# Designing a minibinder against human C11orf68

The target is the human UPF0696 protein C11orf68.

Target sequence: EDGFTAEHLAAEAMAADMDPWLVFDARTTPATELDAWLAKYPPSQVTRYGDPGSPNSEPVGWIAVYGQGYSPNSGDVQGLQAAWEALQTSGRPITPGTLRQLAITHHVLSGKWLMHLAPGFKLDHAWAGIARAVVEGQLQVAKVSPRAKEGGRQVICVYTDDFTDRLGVLEADSAIRAAGIKCLLTYKPDVYTYLGIYRANRWHLCPTLYESRFQLGGSARGSRVLDRANNVELT

Starting binder sequence: SPEEIREEIEELLEKAEELLEEAEKLFKEGVDPRKAKRLLMEVFKLLWEALRLAEKLGNRELLERAYELIRRAWELLLKLRELLK

The two are predicted to dock like this:
């Protein structure tokens, strides 16, 4: 926590996008090869920069699984950035609705459920469950951070293609829970990531749109989901 | 002391701006984008520390200075991502 802020972690995550990724791509690789790939690259053993004793000798930014239906579409990120700069100097208020509209206008609609886990068996087991759900078609795309030299928690990101599609986001939450995940999940639209807007920001925006908490007997899907922007329970 | 903290923040911001200008130059010239990325990650380290200290001190001018440099650094980071990805 000291020396690390949400902003630092976001910048490191963006920088990791620019390093090589280890990818299992279900669009080109048979599902029967997944187990061997997971055994070769457990996220608790794959190091960010390649250390002695790790399965990788080169830097790894992310370990990822692409589902059969994955179709990458980042949207108009350059236009988004330009509009964001103009908005900041315009004197107009910056609100969650403003960010939503920018995302819609520029088609930067993806978002992700996030979970943070310490290195070890629980992380590797959770990742394997998510990876299977992606290959089996219940989820579209997921990635997990490699192990950092400093240690600390790693993150699994499970993507959805449209944060404004509430039902789609909730279906992804259900699929994550069906994979046996019981930890806290938080949902962040990619628009906040691309604009560098974190928990501590000058506009007091909340980049976490939804929270999901595992719950038996409370909902049909086994989780309780809170809309953080409107402070409304969705389940 | 508050004066020592202020001086530390100013040193961090000055170094961060120097490295940021170097990274921006490397990106514009297209010469060594991996070095620009490495410089930029160092810029973020300096800026987050400066921001943390400025928040503790409650110094609005230094906070605004840090936020402006962070905005510039983030803009460059995204440009590098498009180039290197």

Every structure and binding outcome here is predicted by computer rather than measured.

## Around the target's Glu85 and Ala11

The first step makes two binder mutations, Arg38Glu and Glu75Arg. Arg38 has no lasting contact with the target, while Glu75, on helix 3, sits near the like charge of the target's Glu85. True or false: this pair makes the design a weaker binder.

False, it is predicted to become slightly stronger. Arg75 forms a salt bridge with the target's Glu85, while the binder's Arg71 loses its own, and Glu38 stays out of contact. Relief of repulsion may help, although the two mutations are not tested apart. Both enter the running best.

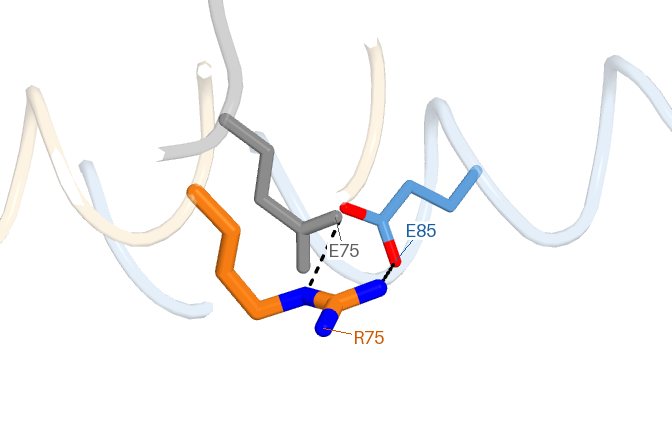
Glu75Arg beside the target's Glu85, with the old side chain in gray, the new one in orange and the target in blue. These views use one predicted model apiece and draw its polar contacts as dashes; only those that persist from model to model count as bonds in the text.

The binder's Arg75 now pairs with the target's Glu85, and its Leu84 rests on the target's Met18. Judge the variant with Arg75Glu and Leu84Phe: does binding drop?

Yes, predicted binding drops. Phe84 still meets Met18, and Glu75 again faces a like charge, although the binder's Arg71 recovers its bridge. Repulsion, the bulkier ring or both could be responsible.

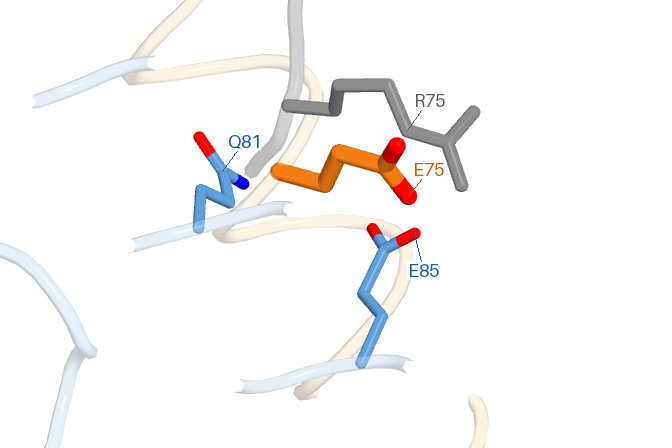
Arg75Glu with the target's Gln81 and Glu85.

Glu38Leu replaces a helix 2 residue with no target partner, and Arg75Glu removes the arginine paired with the target's Glu85. Would swapping the running best for this variant improve binding?

No, it is predicted to be a lateral change, and neither mutation is kept. Neither new residue holds a contact, and the binder's Arg71 takes over the bridge. That handover may make arginine at 75 dispensable.

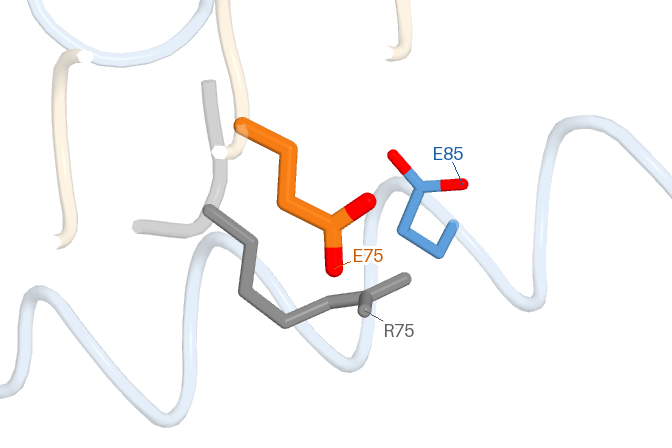
Arg75Glu with the target's Glu85.

Phe44Met changes a helix 2 ring that lies against the target's Ala11, and Arg75Glu again replaces the partner of the target's Glu85. Is the result a worse binder than the running best?

Yes, it is predicted to bind worse. Met44 still touches Ala11, while Glu75 sits near Glu85, which pairs with the binder's Arg71 instead. A flexible chain may cover the small alanine less well than a ring does, but the charge reversal could also contribute.

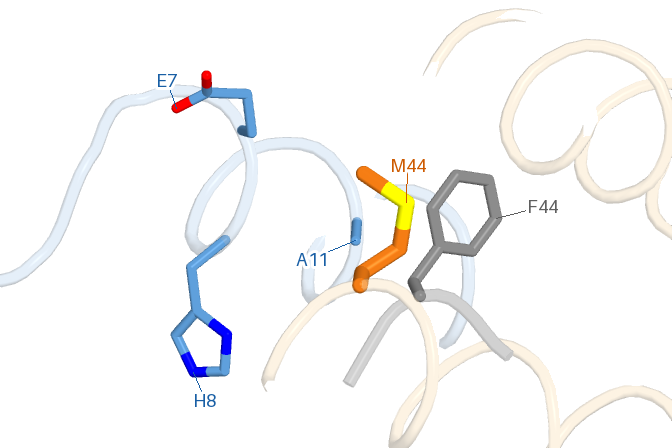
Phe44Met with the target's Glu7, His8 and Ala11.

## The Asp19 edge and the surface from Gln81 to Arg202 of the target

The binder's Lys37, on helix 2, lies against the target's Ala15 and Met18, hydrogen-bonds to the Ala15 backbone and pairs with Asp19, close to the target's positive Arg48. On helix 3, Arg75 bridges to the target's Glu85, and Glu82 has no partner. How would you characterise the outcome of Lys37Arg, Arg75Met and Glu82Met?

Predicted binding is essentially unchanged, so the running best stays. Arg37 reproduces the lysine's contacts. Met75 meets the target's Gln81 and Leu195, Met82 reaches its Val77 and Gln78, and the bridge passes to the binder's Arg71. Extra contacts need not bring a net gain.

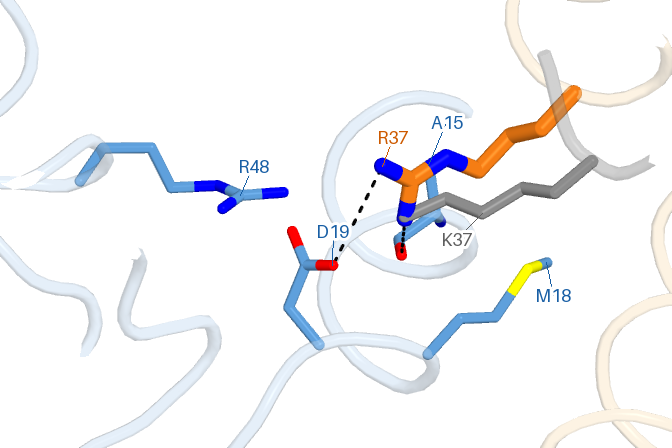
Lys37Arg with the target's Ala15, Met18, Asp19 and Arg48.

The binder's Leu78, on helix 3, sits against the target's Met14 and Gln81. Relative to the running best, would Leu78Met be expected to raise or lower binding?

Raise it, most likely, and Met78 is carried forward. It keeps those contacts and also reaches the target's Tyr194. Here the gain belongs to a single mutation. Leucine touches Tyr194 in the starting design too, so the likely advantage lies in how the unbranched, flexible chain fits this patch.

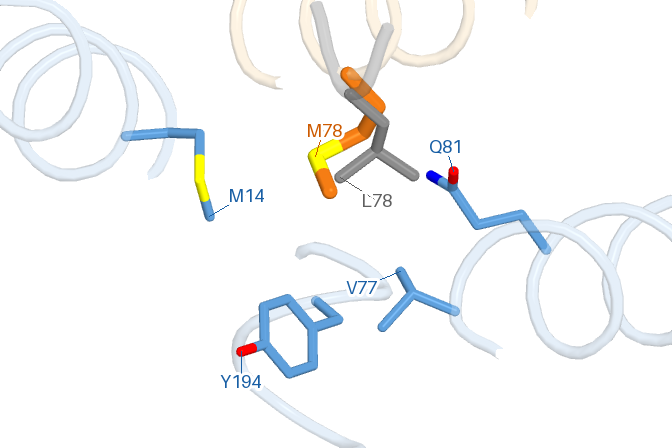
Leu78Met with the target's Met14, Val77, Gln81 and Tyr194.

On helix 3, Tyr67 leans on the target's Arg202, and Arg75 still pairs with the target's Glu85. True or false: Tyr67Trp with Arg75Gln weakens binding.

False, modelled binding becomes slightly stronger, and both mutations are kept. Trp67 stays against Arg202, and Gln75 hydrogen-bonds to Glu85. The binder's Arg71 regains its bridge to Glu85 and no longer sits near the like charge of Arg202. Either the broader ring or this arrangement of charges could explain the small gain.

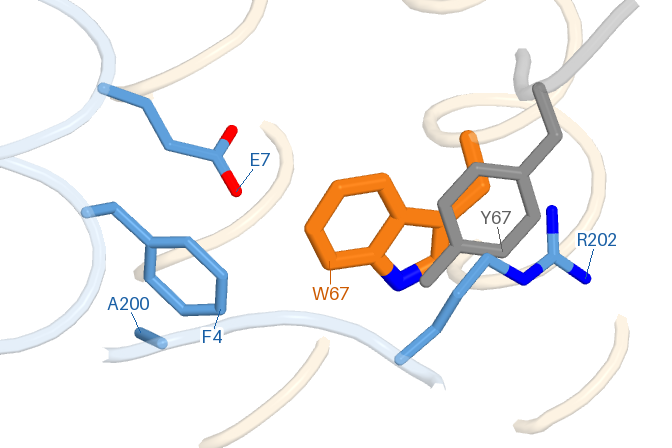
Tyr67Trp with the target's Phe4, Glu7, Ala200 and Arg202.

This step combines Lys37Arg, Met78Leu and Lys79Met. Lys37 engages the target's Ala15, Met18 and Asp19, Met78 covers its Met14, Gln81 and Tyr194, and Lys79 has no stable partner. Does binding drop?

No, it holds steady in the prediction, and the variant is set aside. Arg37 keeps the same partners, Leu78 trades the target's Met14 for Val77, and Met79 only grazes Gln81. The binder's Gln75 exchanges its hydrogen bond to the target's Glu85 for a backbone bond to Gln81. The contacts do not explain why giving up Met78 has no net cost here.

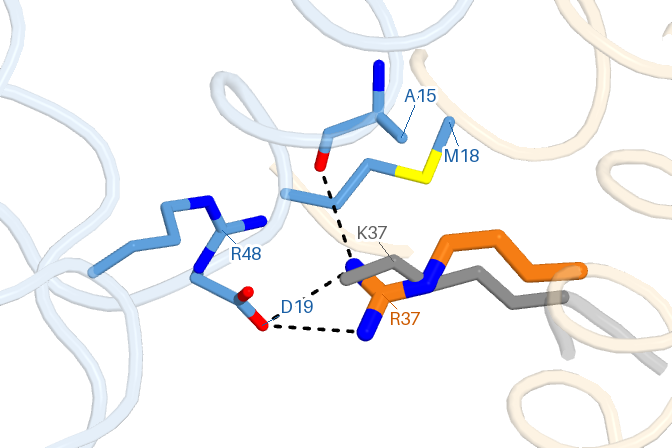
Lys37Arg beside the target's Ala15, Met18, Asp19 and Arg48.

Lys37Arg again changes the partner of the target's Asp19, while Met78Val shortens the side chain lying across the target's Met14, Gln81 and Tyr194. Would this variant improve on the running best?

No, the prediction is a sideways move, and it is not adopted. Arg37 preserves the lysine's contacts, but Val78 falls short of Met14. The binder also loses contacts from Phe44, Glu64 and Trp67, while its Trp74 gains a hydrogen bond to the backbone of the target's Thr193. Gains and losses may roughly cancel.

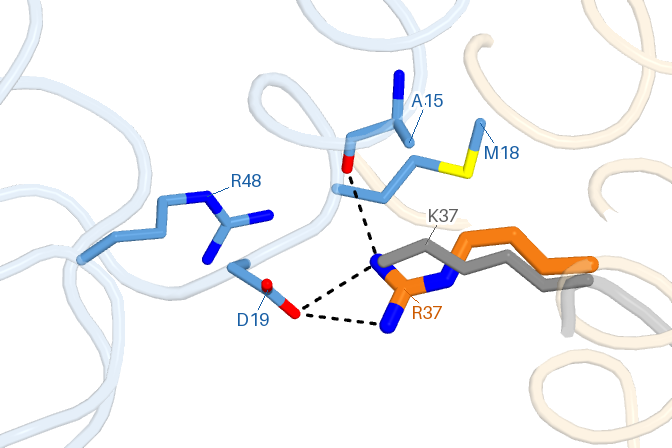
Lys37Arg and the target's Ala15, Met18, Asp19 and Arg48.

Leu80Met alters a helix 3 residue resting on the target's Met18. It comes with Lys37Arg, at the bridge to the target's Asp19, and Met78Leu, at the target's Met14, Gln81 and Tyr194. Is this a worse binder than the running best?

Yes, it is computed to bind worse. Met80 still touches Met18, but the binder's Leu77 no longer does. Arg37 loses the packing against the target's Ala15, and Leu78 shifts from Met14 to the target's Val77. Since Lys37Arg and Met78Leu are tolerated alongside Lys79Met, disturbed packing around Met18 is a plausible cause.

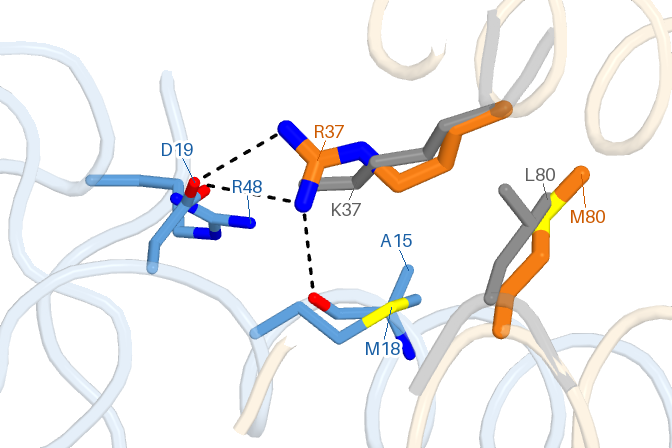
Lys37Arg and Leu80Met with the target's Ala15, Met18, Asp19 and Arg48.

The binder's Glu64, on helix 3, forms a salt bridge with the target's Arg202, while Lys37 and Met78 hold their sites at the target's Asp19 and Met14. What is the binding outcome of Lys37Arg, Glu64Ser and Met78Leu?

Predicted binding is impaired. Ser64 has no lasting target contact, whereas Arg37 and Leu78 retain their predecessors' partners, with Leu78 adding the target's Val77. The missing bridge is a reasonable suspect, though it also disappears in the Met78Val variant without a net penalty.

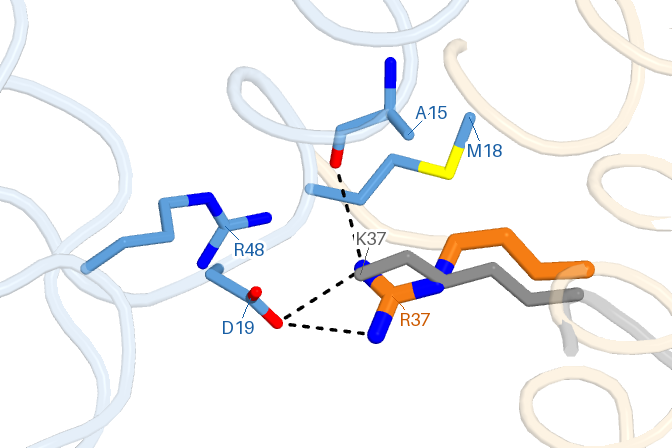
Lys37Arg shown with the target's Ala15, Met18, Asp19 and Arg48.

## The target's Ala11 to Asp19 stretch, its Glu85 and the binder's helix 1

The binder's Leu19, on helix 1, makes no regular target contact, while its Met41, on helix 2, lies over the target's Ala11, Glu12 and Ala15. Would Leu19Lys with Met41Leu be expected to raise or lower binding?

Raise it, most likely, and both join the running best. Leu41 covers the same residues, and Lys19 stays off the target. The binder's Arg52 gains contact with the target's Phe4, while Lys37 of the binder loses its hydrogen bond to Ala15. Leucine may fit the alanine-rich surface more snugly, but an indirect effect of Lys19 cannot be excluded.

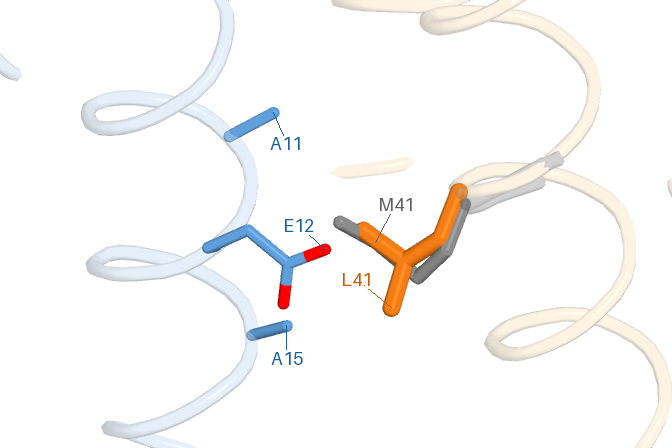
Met41Leu with the target's Ala11, Glu12 and Ala15.

The binder's Gln75 hydrogen-bonds to the target's Glu85, and Met78 spans the target's Met14, Gln81 and Tyr194. True or false: Gln75His with Met78Leu makes a weaker binder.

False; predicted binding barely shifts, and neither is kept. His75 touches Glu85 but directs its hydrogen bonding to Gln81, while Leu78 again exchanges Met14 for the target's Val77. One set of polar and nonpolar contacts appears to substitute for another.

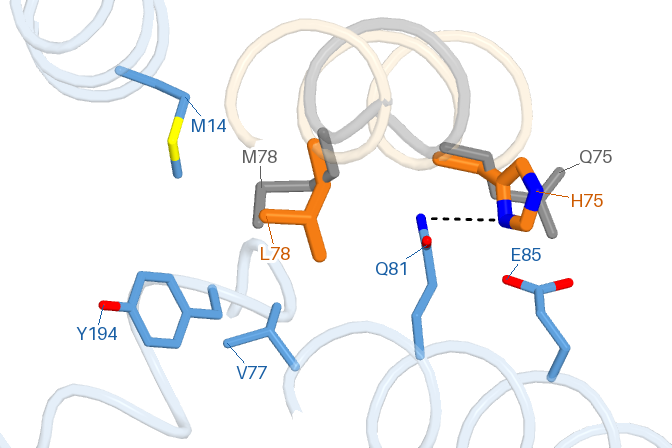
Met78Leu and Gln75His with the target's Met14, Val77, Gln81, Glu85 and Tyr194.

Leu26Lys changes a helix 1 residue with no target partner. It is joined by Lys37Arg and Gln75His, whose old side chains engage the target's Asp19 and Glu85, respectively. Judge this variant: does binding drop?

No, computed binding holds steady, and the running best stands. Lys26 stays out of contact, Arg37 restores the hydrogen bond to the backbone of the target's Ala15, and His75 only brushes Glu85. The bond gained may offset the one lost.

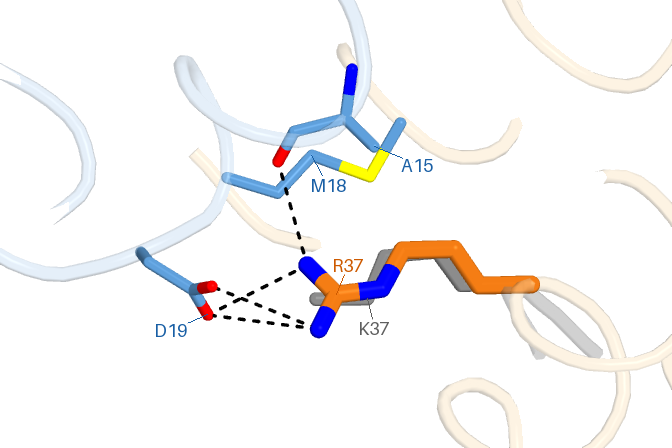
Lys37Arg with the target's Ala15, Met18 and Asp19.

Leu26Lys now comes alone, placing a charge where the leucine has no hold on the target. Would swapping in this variant improve binding?

No, it is modelled as a lateral change and is left behind. Lys26 finds no partner either, which probably explains the result. The binder's Gln75 loses its hydrogen bond to the target's Glu85, suggesting that this bond is not critical.

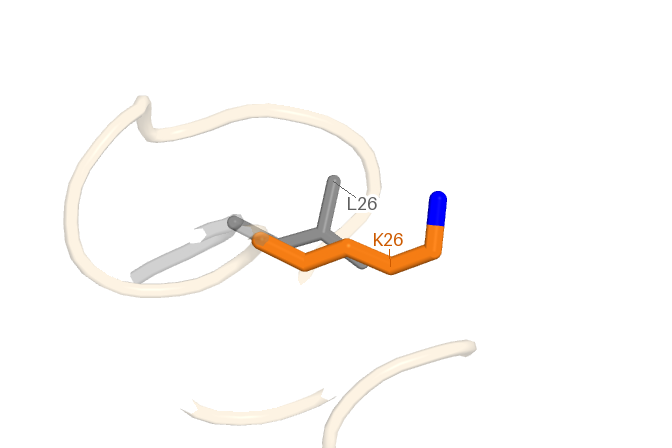
Leu26Lys, with no target residue near enough to draw.

The binder's Lys37 touches the target's Ala15 and Met18 and pairs with Asp19. On helix 3, Leu77 nestles against the target's Ala11, Met14 and Met18. Is the binder worse after Lys37Arg and Leu77Ile?

No, it is predicted to bind better, and both are carried forward. Arg37 adds a hydrogen bond to the Ala15 backbone, despite lying near the target's Arg48, and Ile77 keeps the leucine's partners. No earlier variant containing Arg37 brings a gain, so isoleucine's different branching may improve the fit, but this step does not separate the two.

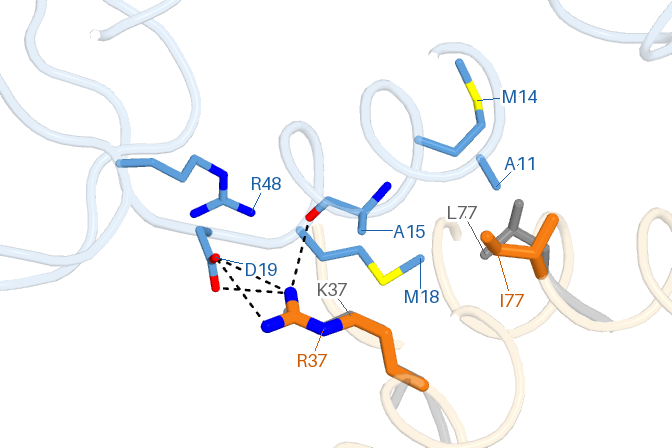
Lys37Arg and Leu77Ile with the target's Ala11, Met14, Ala15, Met18, Asp19 and Arg48.

In the updated running best, Leu26 still lies outside the interface. How would you characterise the outcome of Leu26Lys here?

Predicted binding is about the same, so leucine stays. Lys26 again has no target contact. Elsewhere, the binder's Arg52 pairs with the target's Asp2, and the binder's Glu49 approaches the like charge of the target's Glu1. These peripheral changes appear to add up to little.

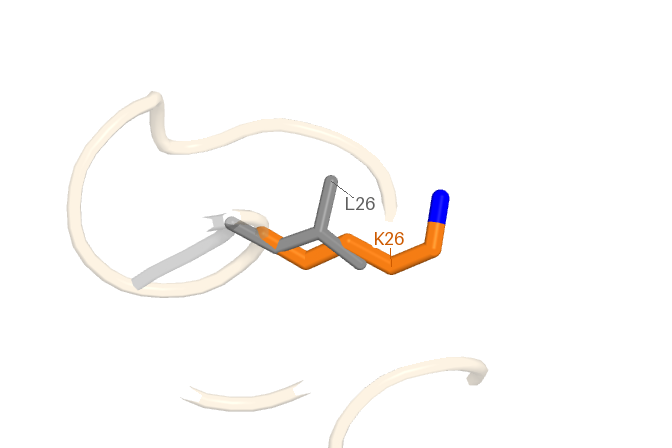
Leu26Lys, with no target residue close enough to appear.

The binder's Arg37 pairs with the target's Asp19, hydrogen-bonds to its Ala15 backbone and rests on Ala15 and Met18, while sitting near the target's positive Arg48. Would Arg37Met be expected to raise or lower binding?

Lower it, most likely, and by a large margin. Met37 keeps the packing and removes the like charge, but makes neither the salt bridge nor the hydrogen bond. The binder's Arg34 also loses its bond to the Met18 backbone, and its Leu41 loses contact with Ala15. The polar interactions at position 37 probably anchor this part of helix 2, so nonpolar contact alone is a poor substitute.

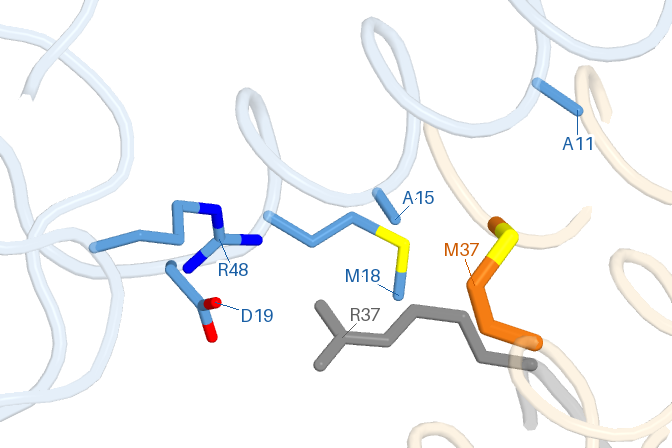
Arg37Met with the target's Ala11, Ala15, Met18, Asp19 and Arg48.

## The whole interface

The best design overall is: SPEEIREEIEELLEKAEEKLEEAEKLFKEGVDPRKARELLLEVFKLLWEALRLAEKLGNRELLERAWELIRRAWQLIMKLRELLK

It carries Leu19Lys, Lys37Arg, Arg38Glu, Met41Leu, Tyr67Trp, Glu75Gln, Leu77Ile and Leu78Met. It is predicted to bind far better than the starting design, and its interface is modelled with confidence.

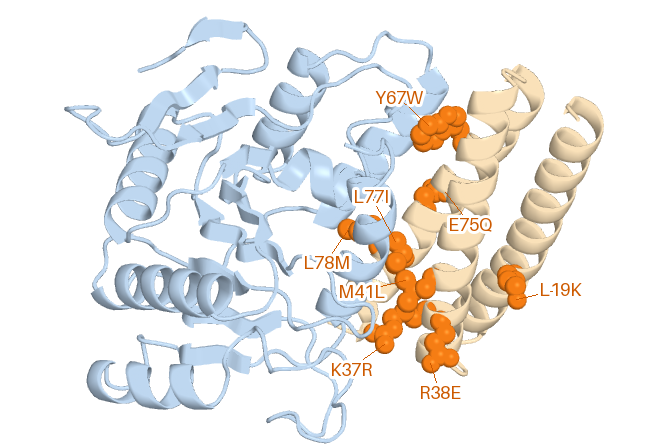
The final complex, with the target in pale blue, the binder in pale orange and side chains that differ from the start as orange spheres.

The predictions favor close nonpolar packing over the target's Ala11, Met14, Ala15 and Met18, supplied by the binder's Leu41, Phe44, Ile77, Met78, Leu80 and Leu84. Shape seems to matter, since similar contacts accompany different outcomes. Only Met78 shows a gain on its own, and leucine or valine there is tolerated in some combinations. The binder's Trp48 and Trp74 also make broad contacts, around the target's Glu7 and Tyr194 respectively, though neither is varied.

Around this core, the predictions favor a long, positive side chain at binder position 37 to meet the target's Asp19. They mildly favor Trp67 against the target's Arg202 together with neutral Gln75, which leaves the target's Glu85 available to the binder's Arg71. Binder position 26 accepts leucine or lysine alike.

The clearest thing to avoid is trading the charge at position 37 for a nonpolar side chain such as methionine. The predictions also advise caution with Phe44Met, Glu64Ser, Leu80Met and Leu84Phe, although each is tested only alongside other mutations, and with an acidic residue at 75 facing the target's Glu85.